# Designing an antibody Fv against a Kineococcus BON domain-containing protein

Target sequence: MSDRDAARAAKSQVQDLVGSDPRVNGIGLTHVGPAWAVKVNVVDDQDYPELPEQVSGVPVVVRGVGRISAL

Starting Fv, with heavy (HC) and light (LC) chains each numbered sequentially: VH: EVQLVESGGGLVQPGGSLRLSCAASGYTFSDYNIHWVRQAPGKGLEWVARVRTYSGATSYNQKFKGRFTLSVDNSKNTAYLQMNSLRAEDTAVYYCARSGLFWWGQGTLVTVSS VL: DIQMTQSPSSLSASVGDRVTITCRSSQSIRVSESKSLLHWYQQKPGKAPKLLIYTTDLLQSGVPSRFSGSGSGTDFTLTISSLQPEDFATYFCSQSLSEPYTFGQGTKVEIK

Computed backbone of the complex, before any changes:
């Protein structure tokens, strides 16, 4: 299984963990250093559950949506 | 290898202050949160605070709000816990831990005693 | 605050025994049909806690498969299928659904 394929499988597991939590805006893929990782976008960087930092060996990072730049 | 090393503990009188440090290495510091968790001698674990290293955003156990301040210096891969107005009940080993409390340092002892 | 209550507070067991420790949260910490934000830690004297199991039943890397977790919602169990000499320690559960994050009081597992 490639690193990218492993990250996609972990993304599915993270989707199960976040479910329908309204504090989570989206889940995607990104990099943590050289490795593929799951990115969890949250609505409020101050208010979300503390998620596992990895799932099945794949890193999970949480980012606040409030970082969107309009300019 | 991921490492978290706490420092700055020691003996302090009631009403005093200490600043604890959590020096991180072996990973990209801004990718993970830092938490502080304490354990009084012979007691359980108590979450103190966390900082989102990416943004600097902090949250505190309300029990400590106003006395403890958590900050980061991303250029040094270090989080700081400033503890003021210390009391005897603040005597504990203070651990720092990474996101999800997955990795823990070995702790630094704070003793608040006359 | 979500209170975490462990049972028993201590137990004595022999090498090879099957050991179970329970943890109950004061309100649901469920995030999906089968997952709750419930974690288990092992702590030996003078050492920091070490993560064993996260999100109910996922085994942390490097943790032996004799450790397993189960439960949902409010009731959770850590099982050690065949106790080994290195497993004599104190075990804590925790929740990370809402701040303040909270821990159980601990369960000390001692040699019989």
């Amino acid at each position: 299984m490639s690193d990218r394929d492993a990250a996609r499988a972990a993304k599915s597991q993270v989707q199960d963990l976040v479910g329908s939590d309204p504090r989570v805006n989206g889940i995607g893929l990104t990099h943590v250093g050289p490795a593929w990782a799951v990115k969890v976008n949250v609505v409020d960087d101050q208010d979300y559950p503390e998620l596992p930092e990895q799932v099945s060996g794949v890193p999970v990072v949480v980012r606040g949506v409030g970082r969107i730049s309009a300019l | 290898e991921v490492q978290l090393v706490e420092s700055g503990g020691g003996l302090v009188q009631p009403g005093g202050s200490l600043r604890l440090s959590c020096a991180a290495s072996g990973y990209t510091f801004s990718d993970y949160n830092i938490h502080w968790v304490r354990q009084a001698p012979g007691k359980g674990l108590e979450w103190v605070a966390r900082v989102r290293t990416y943004s600097g955003a902090t949250s505190y156990n309300q029990k400590f709000k106003g006395r403890f301040t958590l900050s980061v210096d991303n250029s040094k891969n270090t989080a700081y816990l400033q503890m003021n107005s210390l009391r005897a009940e603040d005597t504990a080993v203070y651990y720092c831990a990474r996101s999800g409390l997955f990795w823990w340092g070995q702790g630094t002892l704070v003793t608040v005693s006359s | 605050d979500i209170q975490m209550t462990q049972s028993p507070s201590s137990l004595s067991a022999s090498v090879g025994d099957r050991v179970t420790i329970t943890c109950r949260s004061s309100q649901s910490i469920r995030v999906s049909e089968s997952k709750s934000l419930l974690h288990w830690y092992q702590q030996k004297p003078g050492k920091a806690p070490k993560l064993l199991i996260y999100t109910t039943d996922l085994l942390q890397s490097g943790v032996p498969s004799r450790f397993s977790g189960s439960g949902s919602g409010t009731d959770f169990t850590l099982t050690i299928s065949s106790l080994q000499p290195e497993d004599f320690a104190t075990y804590f559960c925790s929740q990370s659904l809402s701040e303040p994050y909270t821990f159980g009081q601990g369960t000390k597992v001692e040699i019989k």

All structures and binding outcomes here are predictions, with no measured affinities behind them.

## Around target residues 45–56

Problem 1. LC L37 grazes target P49 and E50, while framework residue LC Y54 rests against P52 and V55 and hydrogen-bonds to the S56 backbone. What does LC L37V+Y54Q do?

Solution. Predicted affinity decreases sharply, and no reliable pose emerges. Losing the aromatic ring against a nonpolar patch is a plausible cause.

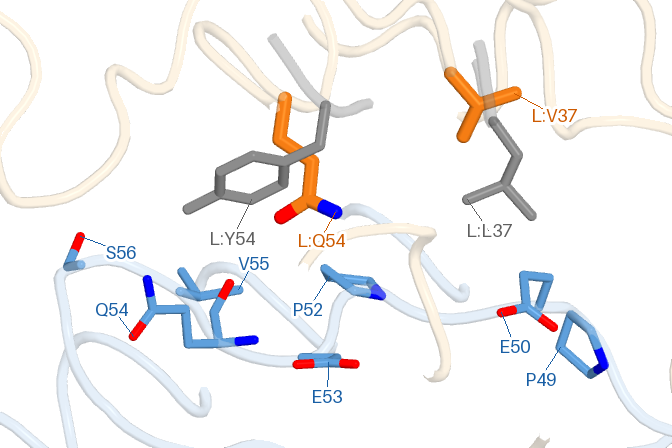
LC L37V+Y54Q near target P49, P52 and V55, with old side chains gray, new ones orange and target residues blue. These views use one predicted model apiece and draw its polar contacts as dashes; a bond that most other predictions lack is treated as absent in the text.

Problem 2. HC F102 in CDR-H3 covers target P52, E53 and Q54, and LC S96 in CDR-L3 hydrogen-bonds to the target E50 backbone. How does HC F102V + LC S96N fare?

Solution. The calculation strongly disfavors it and cannot place it reliably. Valine may cover too little surface, or asparagine may crowd the backbone.

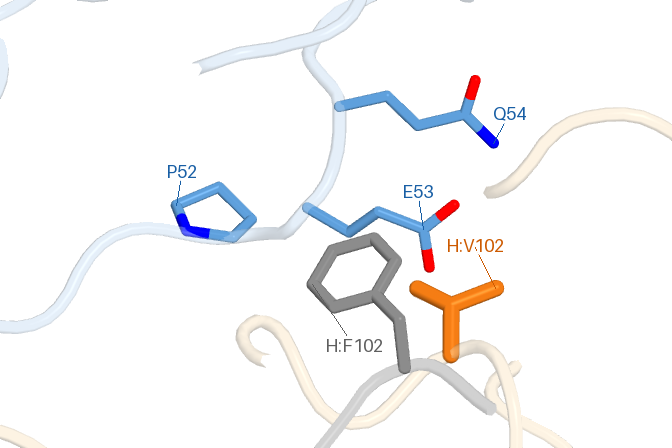
HC F102V beside target P52, E53 and Q54.

Problem 3. HC N33 in CDR-H1 hydrogen-bonds to target Y48 and E50; LC R30 has no lasting contact. What follows from HC N33H + LC R30Q?

Solution. Predicted affinity increases, making this the running best. HC H33 keeps only the Y48 bond, and LC Q30 stays free. HC Y54 leaves target R67 and gains hydrogen bonds to D45 and the G64 backbone, so the benefit may be indirect.

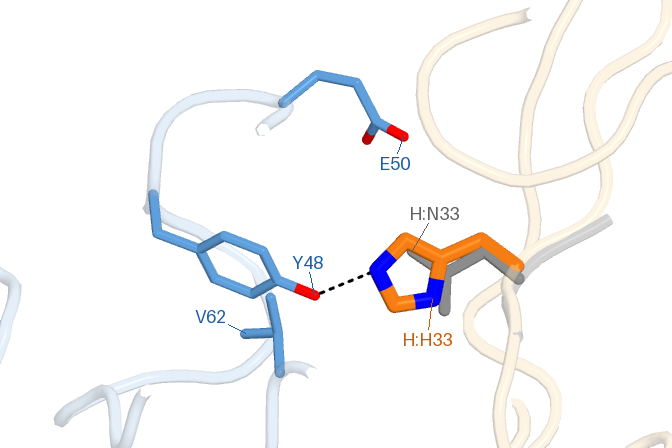
HC N33H beside target Y48, E50 and V62.

Problem 4. HC S55 and W103 hydrogen-bond to target D45 and E53, respectively. How does HC S55R+W103R compare?

Solution. It is disfavored by the calculation. Both arginines form salt bridges with those acids, but HC R52 loses its bridge to target E50 and HC Y54 loses its new bonds, perhaps outweighing the gains.

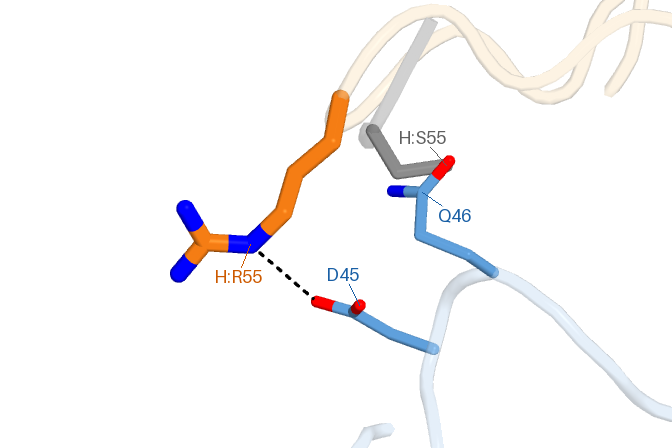
HC S55R, superposed, near target D45 and Q46.

Problem 5. HC S59 in CDR-H2 brushes target Q46, and HC F102 lies against P52, E53 and Q54. What about HC S59T+F102W?

Solution. Predicted affinity decreases greatly. Both side chains grow, but without a dependable pose, contacts cannot explain the result.

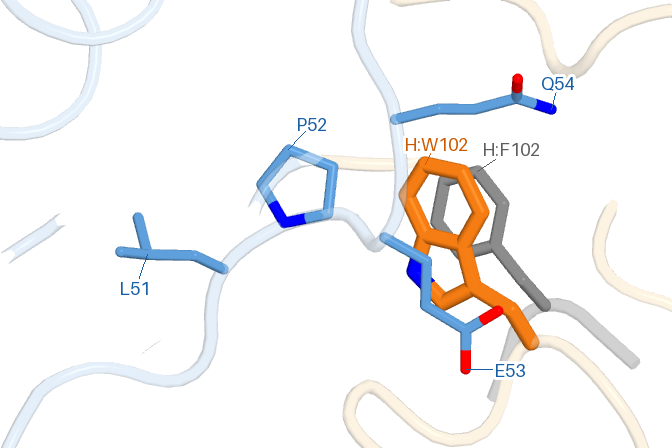
HC F102W near target L51 through Q54.

Problem 6. LC S32 in CDR-L1 touches target D16 and bonds to its backbone, as LC Y54 does to that of target S56. What does LC S32G+Y54F do?

Solution. The candidate is heavily disfavored by the calculation, its placement uncertain. Each mutation removes a hydroxyl, suggesting that at least one of these hydrogen bonds matters.

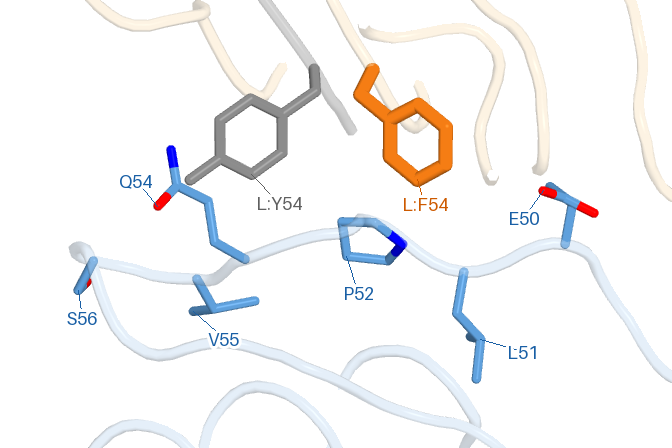
LC Y54F beside target P52, V55 and S56.

## The heavy-chain loops and their charged partners

Problem 7. HC Y54 in CDR-H2 contacts target D45, R63 and G64, while HC R98 in CDR-H3 forms a salt bridge with E53. How does HC Y54S+R98Y fare?

Solution. Predicted affinity decreases steeply, with no settled pose. Tyrosine cannot replace arginine's positive charge opposite target E53, a likely contributor.

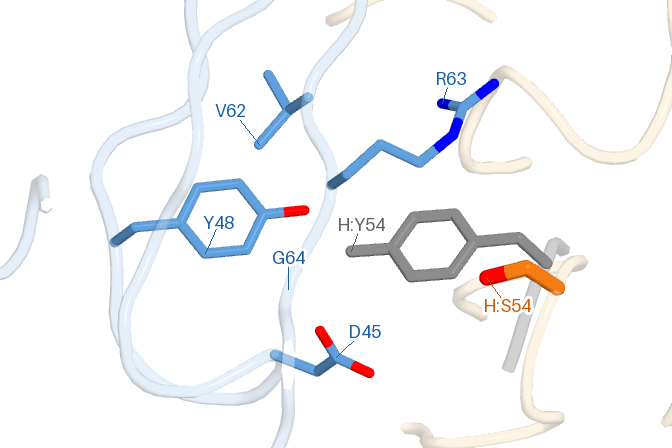
HC Y54S, superposed, near target D45, R63 and G64.

Problem 8. HC Y54 hydrogen-bonds to target D45 and G64, and LC Y54 contacts target P52, V55 and S56. What happens with HC Y54F + LC Y54W?

Solution. The calculation strongly disfavors the pair and finds no convincing pose. Both positions stay aromatic, so lost hydroxyls or tryptophan's bulk may be responsible.

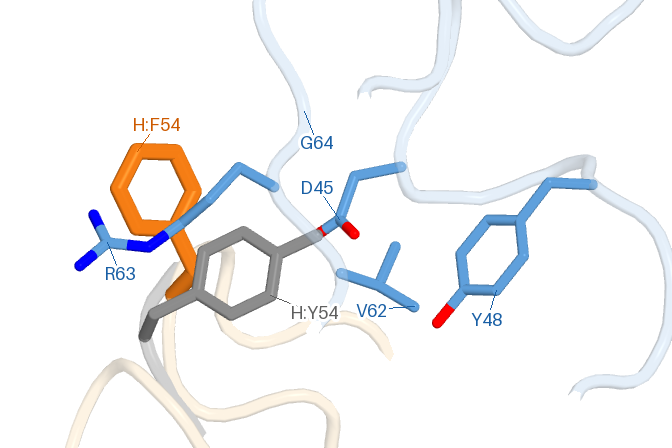
HC Y54F beside target D45, R63 and G64.

Problem 9. HC F102 sits against target P52, E53 and Q54; LC E99 in CDR-L3 has no stable partner on the target. How does HC F102W + LC E99S compare?

Solution. Predicted affinity increases greatly, and this becomes the running best. HC W102 covers the same residues, while LC S99 remains free. HC H33 and R50 settle against target Y48, H33 bonds to E50, and HC R52 releases both.

A broader ring and less negative charge near an acidic surface may help. Candidate 5 also contains HC F102W, however, so the accompanying mutation evidently matters.

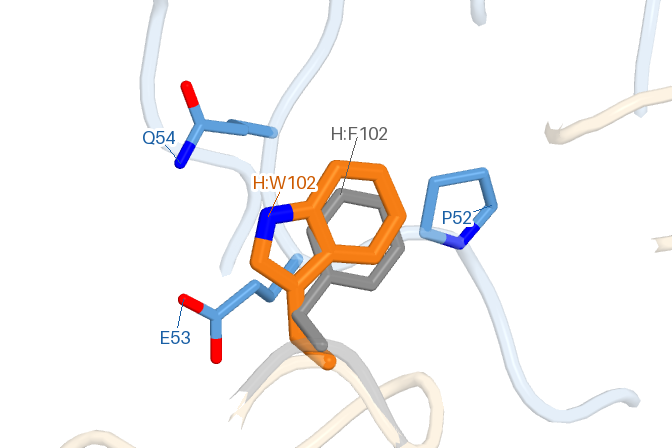
HC F102W beside target P52, E53 and Q54.

Problem 10. HC D31, R50 and R98 form salt bridges with target R63, E50 and E53, respectively. What does HC D31M+R50G+R98H do?

Solution. A large decrease in predicted affinity leaves no trustworthy pose. Removing complementary charges is the probable cause, though their separate costs are unknown.

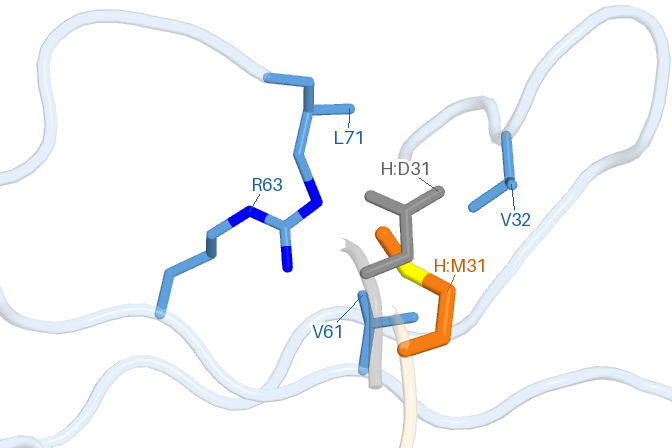
HC D31M near target V32, V61 and R63.

Problem 11. In CDR-H2, HC R50 holds target Y48 and E50, while HC R52 pairs with D45 and bonds to the V62 and R63 backbone. What about HC R50Y+R52K?

Solution. It is strongly disfavored by the calculation, and the pose is unresolved. Tyrosine drops a charge, and lysine probably cannot reproduce arginine's spread of hydrogen bonds.

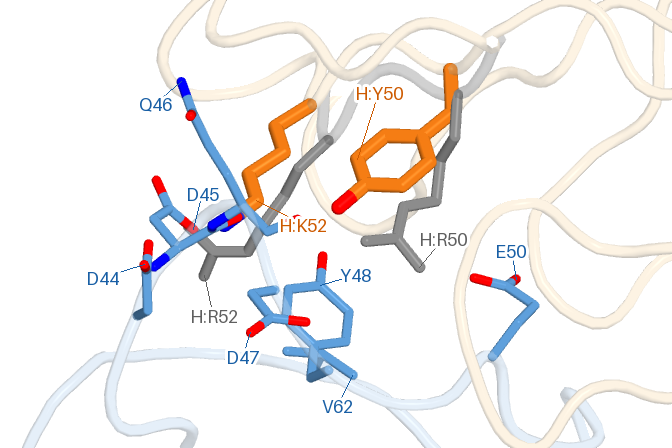
HC R50Y+R52K, superposed, near target D45, Y48 and E50.

## The patches at target V32 and P52

Problem 12. HC D31 in CDR-H1 pairs with target R63, and LC Y54 leans on target P52. How does HC D31I + LC Y54W fare?

Solution. Predicted affinity decreases sharply. HC I31 meets target V32 and P59, and LC W54 meets L51 and P52. This nonpolar contact apparently cannot repay the lost salt bridge and other losses, including the bond from HC S55 to target D45.

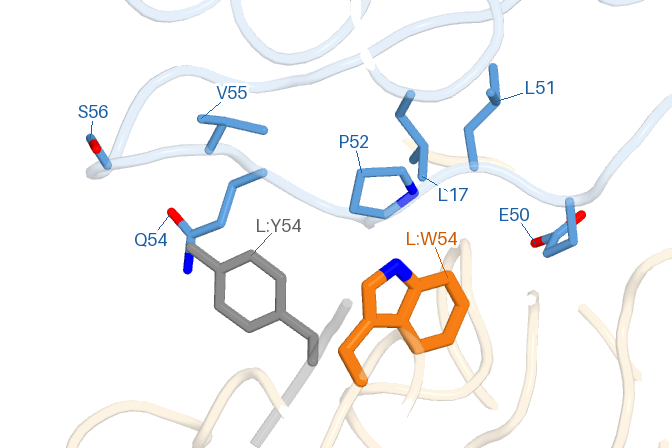
LC Y54W near target L51, P52 and S56.

Problem 13. HC D31 pairs with target R63, HC Y54 now only skims that residue, and HC S59 brushes target Q46. What follows from HC D31E+Y54S+S59T?

Solution. The calculation favors this candidate, which becomes the running best. The longer HC E31 keeps the salt bridge and reaches target V32, HC T59 bonds to the Q46 backbone, and HC S54 makes no lasting contact. The added contacts may explain the gain, with the marginal tyrosine costing little to remove.

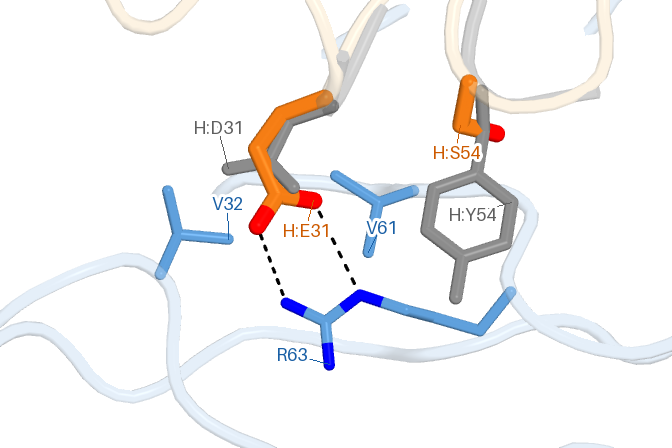
HC D31E+Y54S near target V32, V61 and R63.

Problem 14. HC S99 now presses against target E53, while LC Y54 engages target P52, V55 and the S56 backbone. What does HC S99A + LC Y54L do?

Solution. Predicted affinity decreases greatly. HC A99 only grazes target E50 and E53, LC L54 retains just P52, and HC W102 and LC T55 both lose P52. Tyrosine may therefore help organize the whole patch.

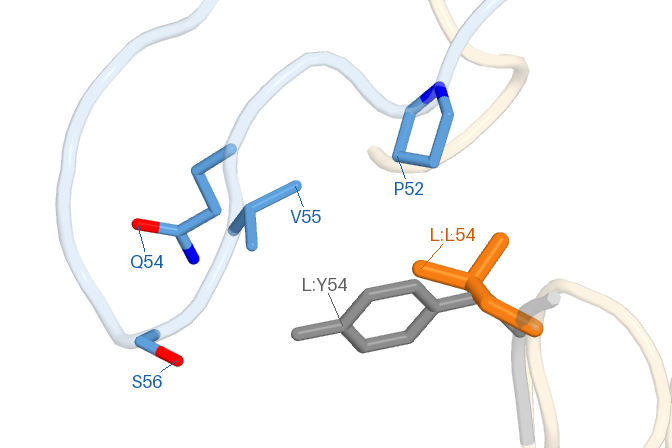
LC Y54L beside target P52, V55 and S56.

## The surroundings of target E50 and E53

Problem 15. HC H35 hydrogen-bonds to target E50, and HC R50 and R98 form salt bridges with E50 and E53. How does HC H35S+R50Q+R98E compare?

Solution. The calculation heavily disfavors it, yielding no reliable pose. Both positive charges disappear, and the new glutamate probably repels target E53.

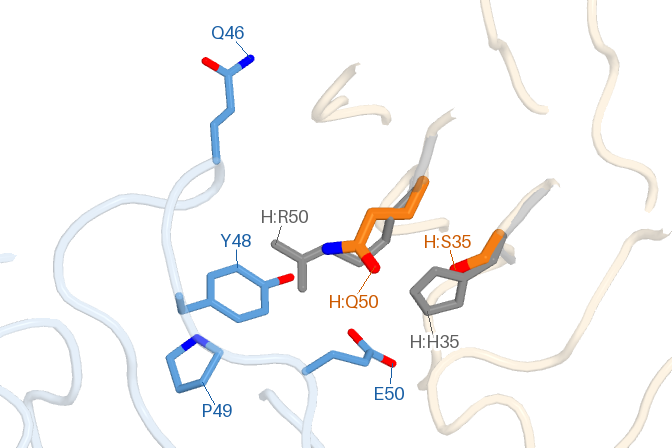
HC H35S+R50Q, superposed, near target Y48 and E50.

Problem 16. HC R50 engages target Y48 and E50, and HC W102 covers P52, E53 and Q54. What happens with HC R50T+W102N?

Solution. Predicted affinity decreases steeply. HC T50 scarcely reaches target Y48, and HC N102 contacts only E53. Its new hydrogen bond there seems a poor exchange for a salt bridge and a broad ring.

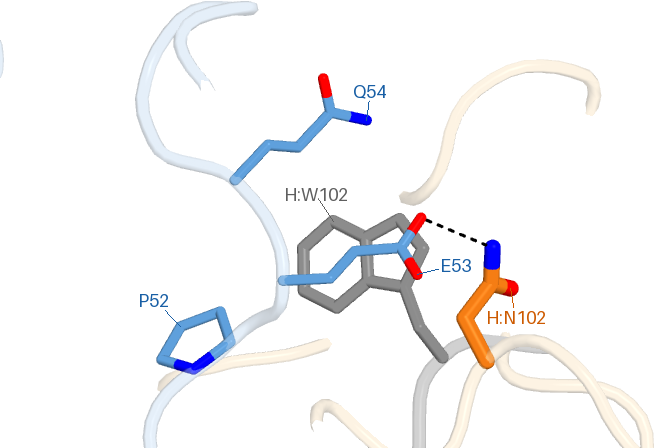
HC W102N beside target P52, E53 and Q54.

Problem 17. LC S96 bonds to the target E50 backbone, LC L37 skims target L17 and P49, and LC S98 brushes R23. What about LC L37F+S96D+S98A?

Solution. It is strongly disfavored by the calculation and cannot be placed with confidence. Aspartate beside target E50 may be repelled, and phenylalanine may add crowding.

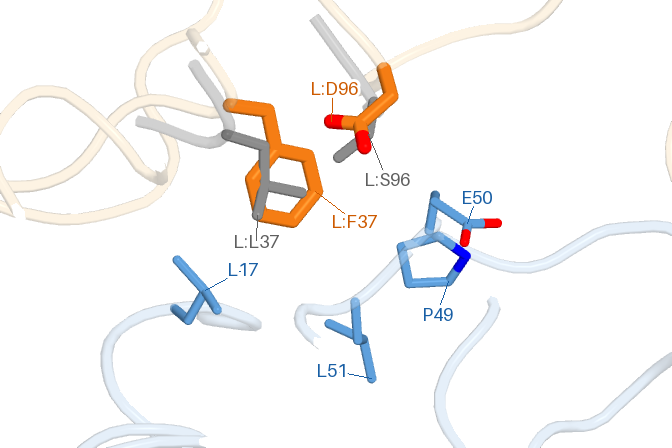
LC L37F+S96D near target L17, P49 and E50.

Problem 18. HC Y32 lies against target E53, and LC S98 lightly touches target R23. How does HC Y32N + LC S98T fare?

Solution. Predicted affinity is essentially unchanged, so the running best stands. HC N32 and LC T98 only graze those partners. Gains elsewhere, such as HC T28 against target V32, may offset losses such as the bond from HC H33 to target E50.

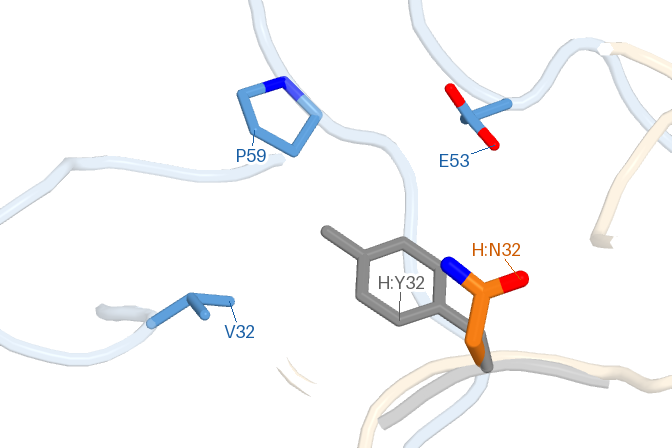
HC Y32N near target V32, E53 and P59.

## The whole interface

Candidate 13 is the overall best, carrying HC D31E+N33H+Y54S+S59T+F102W and LC R30Q+E99S. Its interface is confidently modelled, and its predicted affinity is far above that of the starting Fv.

Final sequence: VH: EVQLVESGGGLVQPGGSLRLSCAASGYTFSEYHIHWVRQAPGKGLEWVARVRTSSGATTYNQKFKGRFTLSVDNSKNTAYLQMNSLRAEDTAVYYCARSGLWWWGQGTLVTVSS VL: DIQMTQSPSSLSASVGDRVTITCRSSQSIQVSESKSLLHWYQQKPGKAPKLLIYTTDLLQSGVPSRFSGSGSGTDFTLTISSLQPEDFATYFCSQSLSSPYTFGQGTKVEIK

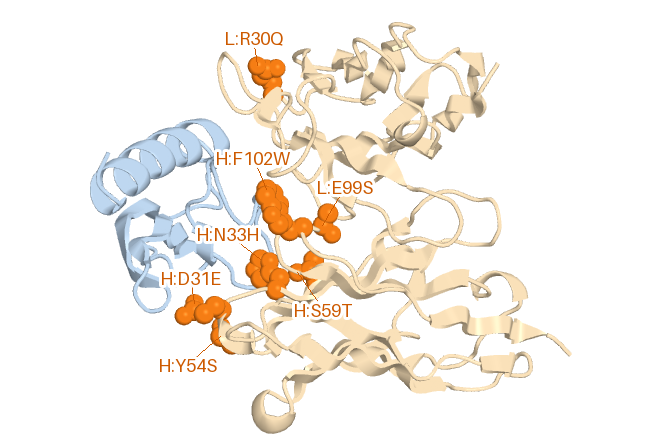
The final complex, with the target pale blue, the binder pale orange and mutated side chains as orange spheres.

The predictions favor arginines facing the target's acids: HC R52 at D45, HC R50 at E50 and HC R98 at E53. Histidines at HC 33 and 35 and a small, neutral serine at LC 96 add hydrogen bonds around target E50. An acid at HC 31 complements target R63, and HC T59 reaches the target Q46 backbone. Around target P52, the favored residues are a large aromatic at HC 102 and tyrosine at LC 54, which supplies both a ring and a hydroxyl.

The calculation disfavors candidates that replace those arginines or LC Y54, shrink HC 102, enlarge LC S96 or make HC 31 nonpolar. Extra salt bridges need not help when existing contacts are lost. Because every candidate combines mutations, these preferences are inferences, and the same mutation can fare differently in different company.